# Nanobody contacts on the helices of an Hpt domain-containing protein

The starting design was a nanobody (VHH) directed against an Hpt domain-containing protein, and modelling could not place it on that target with any confidence. All structures and binding outcomes described here were computed, not measured.

Target sequence: MQDISPTVDFPYLEGFAAGDFVVIDAVLGLFCEQAQIWMALLETDGDQWIDAVHTIKGAARGIGAFPLGEACERAEAVGPAGIGAVRRALDAALLEVEAYRQGLAVRQA

Starting nanobody: QVQLQESGGGLVQPGGSLRLSCAASGTVFKFAERGWYRQAPGKERELVASIDVQGSTNYAESVEGRFTISRDNVKNTLYLQMNSLKPEDTAMYYCRDDFTSSWGQGTQVTVSS

Predicted starting complex, target first:
């Protein structure tokens, strides 16, 4: 059964930001910038993934990427076995965020 | 870059109260889960309390019922109300922005007779 939850709930984000698309673009831009750091941290040996997963969870819930937040919460509970799901959910969220931001920048076409 | 400034620490007697504040810069404050952490000498830094963007809170077992985390998205400020303080609560207290993994410089809380 397919999960009907969106990868990023943009209507939620738009409501939370009271329709301020300048702020929305700013926070989504920060998400994209931080995601590069997070991806690297998720691939390191040792325990650096723990703090990264906690951080990604908070950011995901902040922008409405709730499936990513759930993947992070699961990884906190099960340990390194959950990191793959976090990476996949993060990649999916990034694609949606990038597409959304491109739509904000386009005035026509 | 997010800047965090803690305040409100100090010396108190056992059973006393303190209210910590963490002022945050920028318009993204309300989009981040926030937390208070503490580090006693010779110990690892530990989570004390967190609050998510929906206002849902989580507490370490050692402080539950005594500490209350809250946030003010208008003032971009995170709070920790600490009641019934014990000597074991003595530590440097830090706020953290979970969106950027940013930390404040800390505020010292000392509970002693």
């Amino acid at each position: 059964m397919q999960d009907i939850s969106p990868t990023v709930d943009f209507p939620y984000l738009e409501g939370f930001a009271a329709g301020d698309f300048v702020v929305i673009d700013a926070v989504l831009g920060l998400f994209c910038e931080q995601a590069q750091i997070w991806m690297a941290l998720l691939e390191t040996d040792g325990d650096q993934w723990i703090d990264a997963v906690h951080t990604i969870k908070g950011a995901a819930r902040g922008i409405g990427a709730f499936p990513l937040g759930e993947a992070c919460e699961r990884a906190e509970a099960v340990g390194p076995a959950g990191i793959g799901a976090v990476r996949r959910a993060l990649d999916a969220a990034l694609l949606e965020v990038e597409a959304y931001r491109q739509g904000l920048a386009v005035r026509q076409a | 870059q997010v800047q965090l400034q803690e305040s409100g620490g100090g010396l108190v007697q056992p059973g006393g109260s303190l209210r910590l504040s963490c002022a945050a810069s920028g318009t993204v404050f309300k989009f981040a889960e926030r937390g208070w952490y503490r580090q006693a000498p010779g110990k690892e830094r530990e989570l004390v309390a967190s609050i998510d963007v929906q206002g849902s809170t989580n507490y370490a077992e050692s402080v539950e019922g005594r500490f209350t985390i809250s946030r003010d998205n208008v003032k971009n400020t995170l709070y920790l109300q600490m009641n019934s303080l014990k000597p074991e609560d003595t530590a440097m207290y830090y706020c953290r922005d979970d969106f950027t993994s940013s930390w404040g410089q800390g505020t010292q809380v000392t509970v002693s007779s």

Residues are numbered sequentially along each chain, not by an antibody scheme. Every candidate was built on, and compared with, the best design so far, called the incumbent.

## The binding loops and the helical face

With V28L/T100V, predicted affinity rose, and this candidate became the incumbent. The nanobody now took up a definite position, with Leu28 in CDR1 against target Ala26 and Val27, and Val100 in CDR3 against target Leu30 and Gln34. A longer aliphatic side chain and a methyl in place of a hydroxyl both plausibly suited this largely nonpolar surface, although their contributions could not be separated.

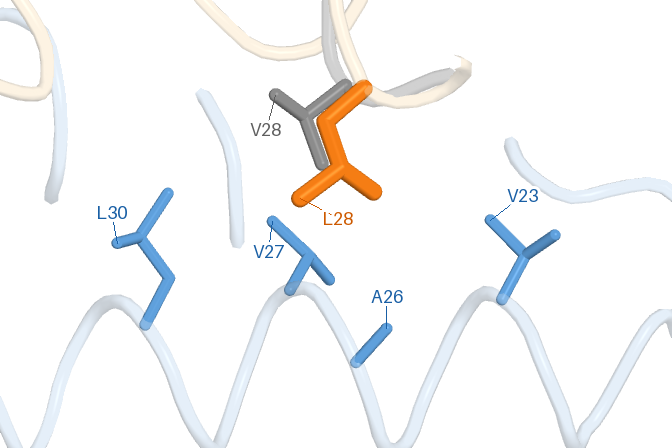
V28L beside target Val23, Ala26, Val27 and Leu30, with the old side chain gray, the new one orange and target residues blue. The close-ups each come from a single predicted structure, whose polar contacts are dashed; the text follows the consensus of the predictions, so the two can differ.

R96L/F99V, both in CDR3, was predicted to be strongly deleterious, and no reliable pose remained. Binder Arg96 had formed a salt bridge with target Asp51 and a hydrogen bond to Thr55, neither possible for leucine. Binder Phe99 had nestled among target Val27, Leu30, Phe31, Ala59 and Ile63, a hydrophobic pocket that valine was probably too small to fill.

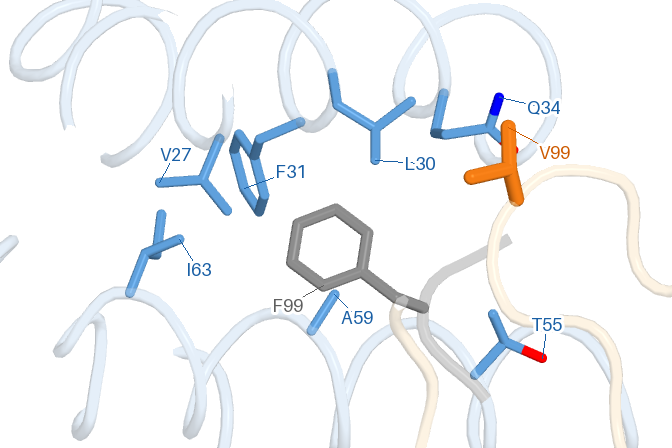
F99V laid onto the earlier pose, among target Val27, Leu30, Phe31, Ala59 and Ile63.

The V53L/S101R candidate was expected to be a much weaker binder and could not be placed convincingly. Val53 in CDR2 had rested on target Gly62, while Ser101 in CDR3 only grazed target Asp51 and Thr55. Glycine lets a partner approach the helix backbone closely, so leucine may have crowded that spot, but the bulky arginine could equally have been responsible.

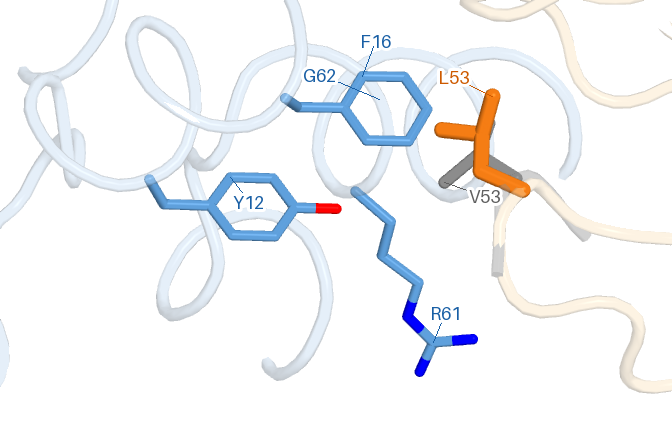
V53L near target Tyr12, Phe16, Arg61 and Gly62.

## The rim of the site

Q54W, in CDR2, was predicted to be neutral and was not retained. Like the glutamine, the tryptophan hydrogen-bonded to target Tyr12, and it also lay against target Arg61 and Phe66. An indole ring is well suited to such neighbours, yet the extra contact brought no clear predicted benefit.

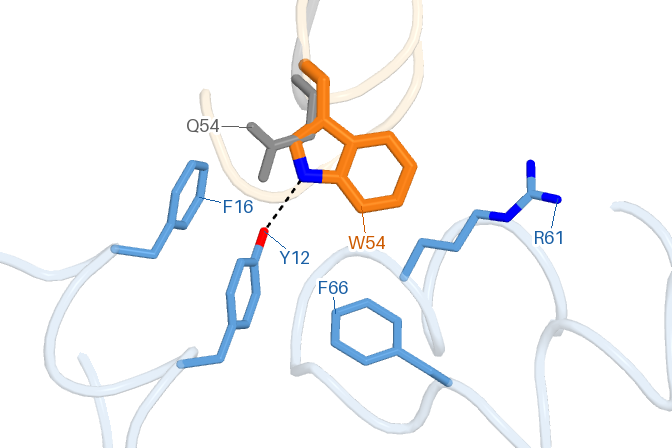
Q54W with target Tyr12, Phe16, Arg61 and Phe66.

T27D gave a candidate predicted to bind more tightly, which replaced the incumbent. Neither threonine nor aspartate at this CDR1 position touched the target consistently, although binder Arg96 gained a hydrogen bond to target His54. The effect may have been indirect, through loop shape or charge, since the local contacts did not explain it.

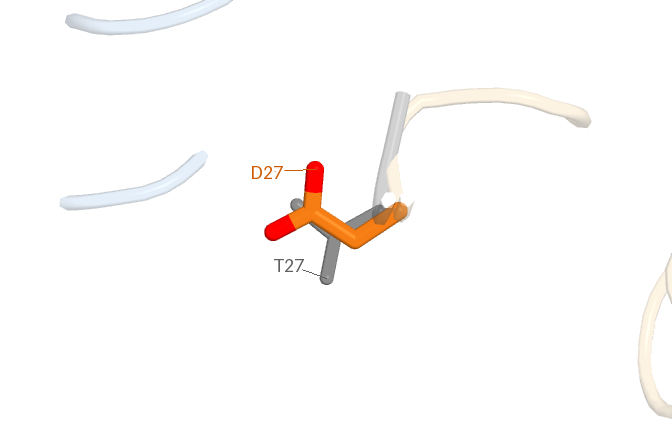
T27D, with no target residue close enough to be drawn.

## The polar patch at target Asp51, His54 and Thr55

Predicted affinity fell with R96K/V100I, and the pair was discarded. Binder Ile100 met target Leu30 and Gln34 as valine had. Lys96, however, merely brushed target His54 and Thr55, giving up arginine's hydrogen bonds to both and its salt bridge with Asp51. Binder Glu33 also lost a salt bridge with target Arg61. Positive charge alone apparently could not replace the reach and multiple donors of a guanidinium group, though isoleucine may have contributed.

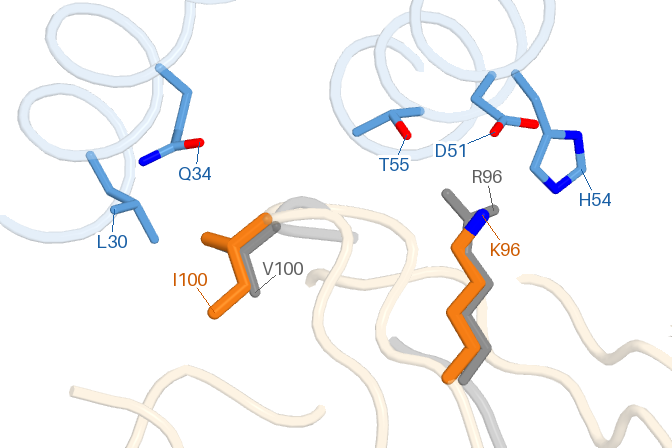
R96K/V100I with target Leu30, Gln34, Asp51, His54 and Thr55.

Q54W/R96M was predicted to bind far more weakly, with no dependable pose. Binder Gln54 had only skimmed target Tyr12 in the incumbent, and tryptophan had been tolerated there earlier. The likelier cause was therefore Met96, which could not reproduce arginine's polar bonds to target Asp51, His54 and Thr55.

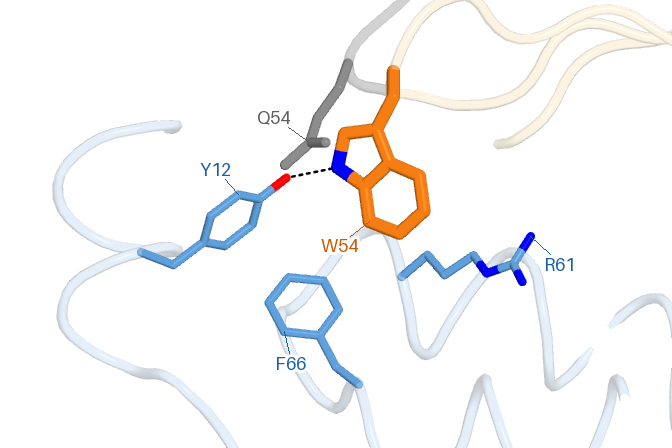
Q54W near target Tyr12, Arg61 and Phe66.

For K30D/D98S/S101E, predicted affinity dropped steeply and the docking became uncertain. Lys30 in CDR1 had lain along target Phe16 and hydrogen-bonded to its backbone. In CDR3, Asp98 had bonded to target His54, and Ser101 had bonded to target Asp51 while touching Thr55. Aspartate lacks lysine's length and donor group, serine lacks the carboxylate, and Glu101 might have repelled target Asp51, so any of the changes could have mattered.

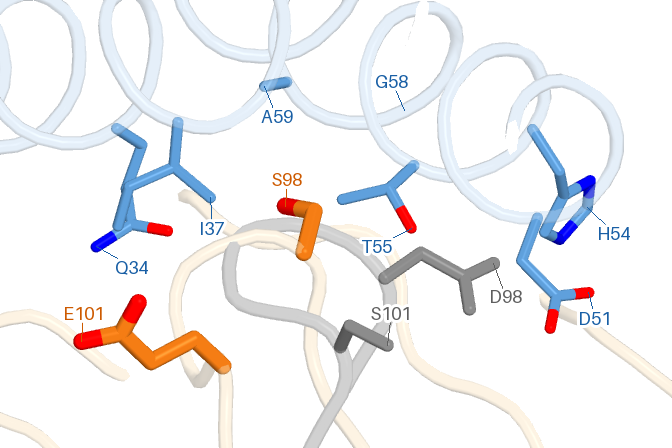
D98S/S101E near target Gln34, Asp51, His54 and Thr55.

## CDR2 and the flanking nonpolar contacts

R34M/Q54W/N58D was predicted to be beneficial and became the incumbent. Binder Trp54 turned a glancing contact with target Tyr12 into a hydrogen bond and again covered target Arg61 and Phe66, while binder Arg96 lost its bond to target His54. Binder positions 34, in CDR1, and 58, in CDR2, had no persistent target contact before or after. Because Q54W alone had been neutral in an earlier background, the gain could not be credited simply to tryptophan. The other changes might have acted through loop conformation or a lower net charge.

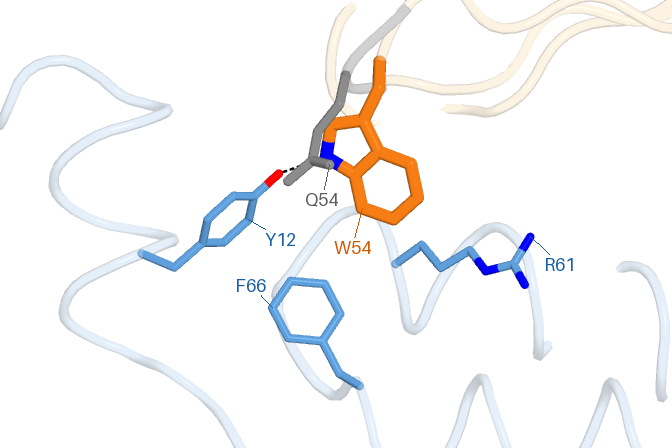
Q54W alongside target Tyr12, Arg61 and Phe66.

The single change L28F produced a candidate expected to be a weaker binder, so leucine stayed. Binder Phe28 kept the contacts with target Ala26 and Val27 and reached Leu30 as well. Touching more of the target evidently did not mean fitting it better, and the rigid ring may have matched this helical surface less well than a branched aliphatic chain.

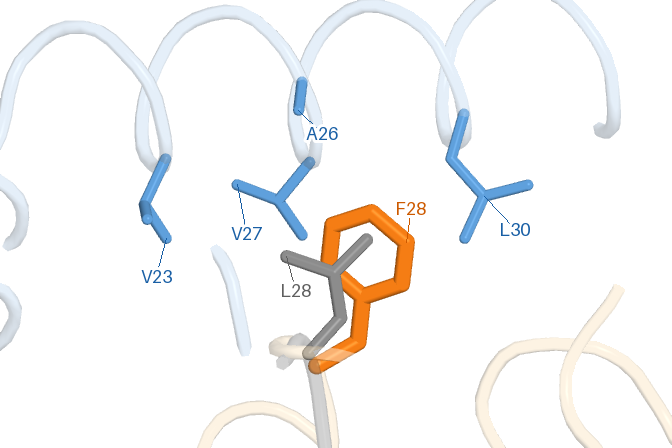
L28F against target Val23, Ala26, Val27 and Leu30.

W54R/V100T lowered predicted affinity and was set aside. Binder Arg54 still leaned on target Tyr12 but lost the hydrogen bond and the contacts with Arg61 and Phe66, perhaps because it brought a like charge near target Arg61. Binder Thr100 kept its contact with target Leu30 but not with Gln34.

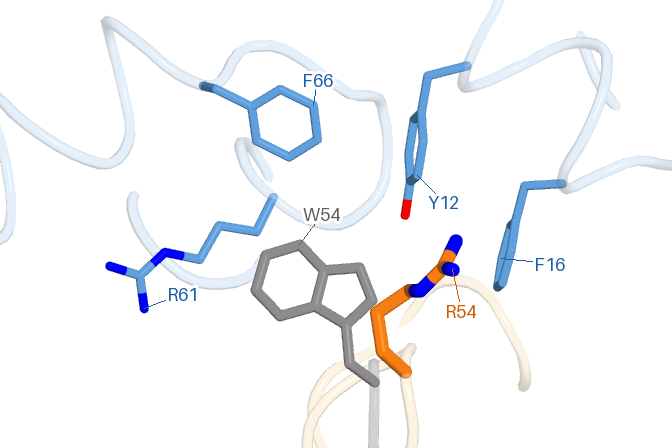
W54R near target Tyr12, Phe16, Arg61 and Phe66.

W54D/V100E was predicted to be highly deleterious. Binder Asp54 made no lasting target contact, Glu100 held only target Leu30, and Leu28 slipped off target Ala26. New contacts, a salt bridge from binder Asp52 to target Arg61 and packing of binder Val53 on target Phe16, did not compensate. Losing the indole surface and placing a carboxylate beside a leucine were both plausible costs.

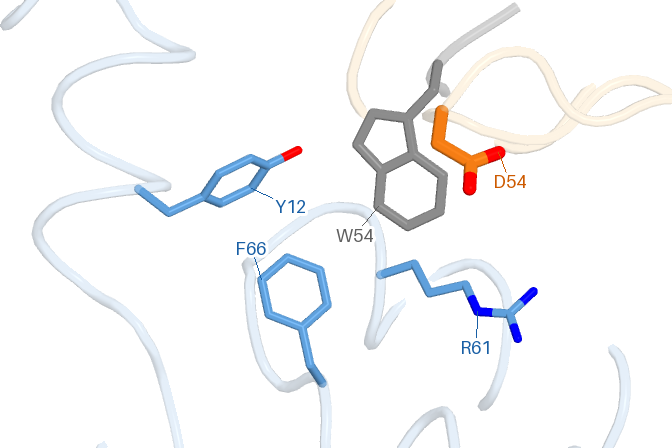
W54D near target Tyr12, Arg61 and Phe66.

## The aromatic contacts of CDR1 and CDR3

With L28Y/F99Q, the nanobody was predicted to bind much more weakly and lacked a well-defined pose. Tyrosine replaced the leucine lying on target Ala26 and Val27, where a ring had already been unfavorable. Glutamine offered a polar amide to the hydrophobic pocket that binder Phe99 had filled, probably a poor exchange.

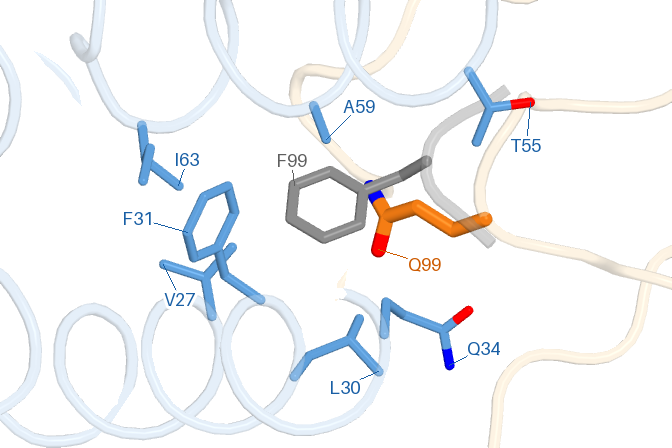
F99Q laid onto the earlier pose, among target Val27, Leu30, Phe31, Ala59 and Ile63.

Predicted affinity fell sharply for F31Q/R96H/V100Q, and no credible complex emerged. Phe31 in CDR1 had occupied a second nonpolar patch, formed by target Leu13, Phe16, Ala17, Val23 and Val27, which glutamine seemed ill suited to cover. The shorter histidine also replaced the arginine bonded to target Asp51 and Thr55, and another glutamine replaced the valine on target Leu30 and Gln34, leaving the cause unresolved.

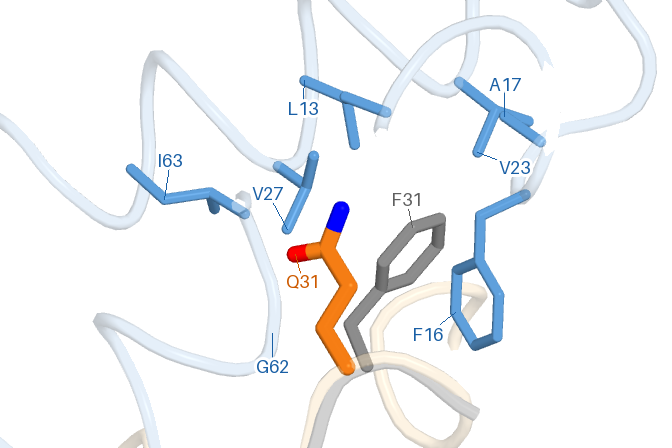
F31Q laid onto the earlier pose, among target Leu13, Phe16, Ala17, Val23 and Val27.

The K30R/V100A candidate was expected to be a stronger binder and took over as incumbent. Binder Arg30 preserved lysine's packing and backbone hydrogen bond at target Phe16, whereas Ala100 made only faint contact with target Leu30 and Gln34. Elsewhere, binder Asp27 settled on target Val23, binder Glu33 bonded to target His54, and binder Asp98 moved its hydrogen bond from His54 to Thr55. Binder Arg96 lost its salt bridge with target Asp51, so that pairing was apparently dispensable here. The smaller alanine may have let the loops reseat, or arginine's flat group may have suited Phe16, but neither change was tested alone.

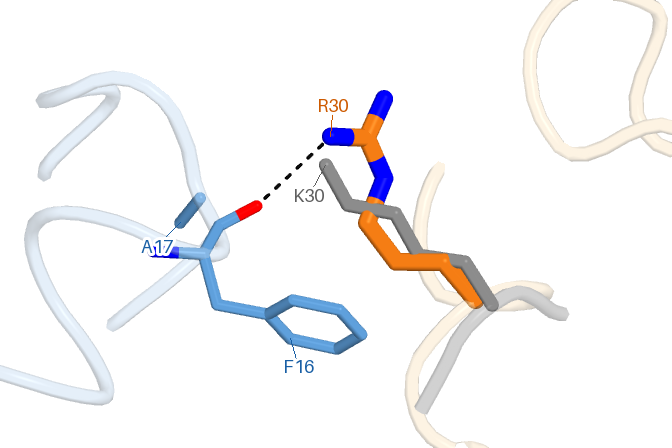
K30R beside target Phe16 and Ala17.

R30N/F31M/S101T led to far weaker predicted binding and an uncertain placement. Asparagine was probably too short to repeat arginine's hold on target Phe16, and methionine, though nonpolar, lacked the broad ring that had covered the patch around target Leu13 and Val23. Binder Ser101 had scarcely touched target Gln34, making its replacement a less obvious cause.

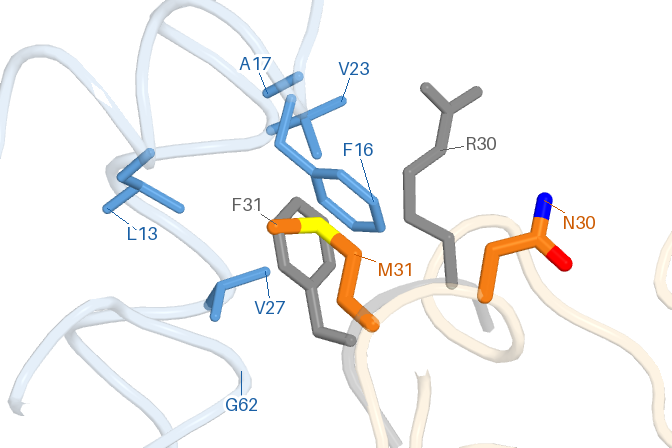
R30N/F31M near target Leu13, Phe16, Ala17, Val23 and Val27.

R30L/F99M was likewise predicted to be severely deleterious, with no trustworthy pose. Leucine's side chain could not donate a hydrogen bond to the backbone of target Phe16. Methionine could in principle keep the backbone hydrogen bond that binder Phe99 now made to target Gln34, but its flexible chain may have filled the pocket poorly.

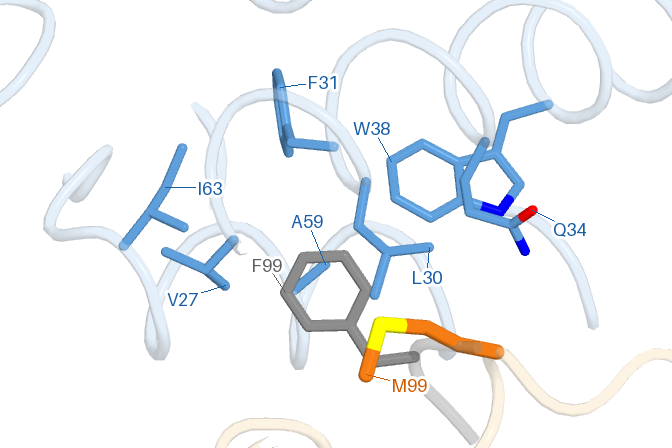
F99M laid onto the earlier pose, among target Val27, Leu30, Phe31, Gln34, Ala59 and Ile63.

D98Q/F99E greatly reduced predicted affinity, and the binding mode again became indeterminate. Glutamine lengthened and neutralized the side chain that had touched and hydrogen-bonded to target Thr55. Glutamate put a charge in place of the ring in the hydrophobic pocket, where shedding its water would probably have been costly.

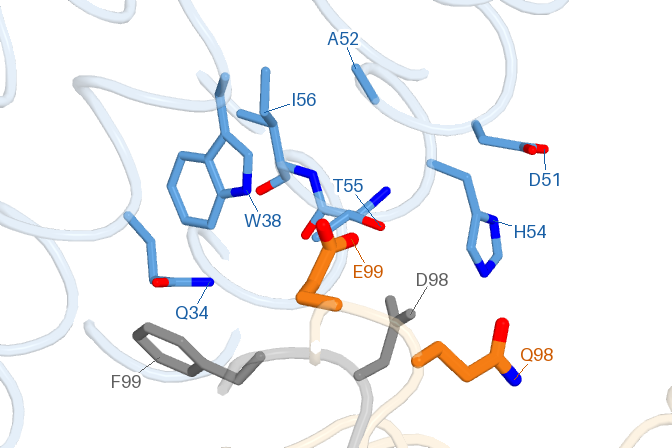
D98Q/F99E laid onto the earlier pose, near target Gln34, Trp38, Asp51, His54 and Thr55.

## What the target asks of a binder

The best design overall was the incumbent formed by K30R/V100A, which carried T27D/V28L/K30R/R34M/Q54W/N58D/T100A relative to the start. It had a confidently modelled interface and was predicted to bind far more tightly than the starting nanobody.

Final nanobody: QVQLQESGGGLVQPGGSLRLSCAASGDLFRFAEMGWYRQAPGKERELVASIDVWGSTDYAESVEGRFTISRDNVKNTLYLQMNSLKPEDTAMYYCRDDFASSWGQGTQVTVSS

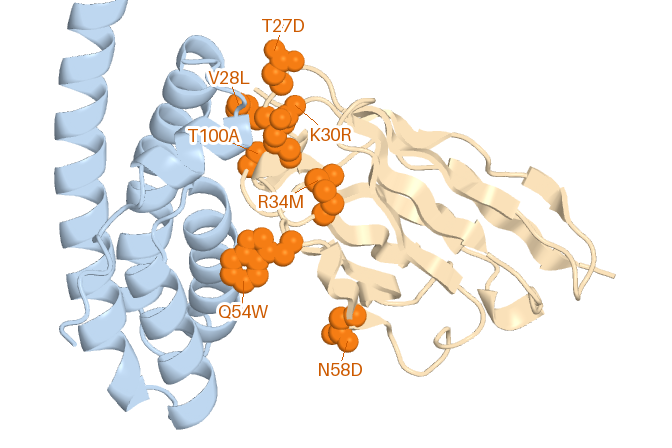
The whole final complex, with the target pale blue, the binder pale orange and side chains that differ from the start as orange spheres.

The predictions favored two aromatic anchors on the binder: Phe31 on the patch running from target Leu13 to Val27, and Phe99 in the pocket of target Val27, Leu30, Phe31, Ala59 and Ile63. Every candidate replacing either lost its pose, although each also carried other changes.

Around these anchors, the favored binder residues were leucine at 28, a long basic donor at 30 for target Phe16, compact valine at 53 over target Gly62, and tryptophan at 54, whose benefit appeared only in combination. Binder Glu33 and Asp98 supplied hydrogen bonds to target His54 and Thr55. Arginine remained preferred at binder position 96 even though its salt bridge did not persist, and position 100 did well with small nonpolar side chains.

The predictions argued against rings at binder position 28, charges at 54, short or nonpolar side chains at 30, and polar, smaller or more flexible substitutes for either phenylalanine.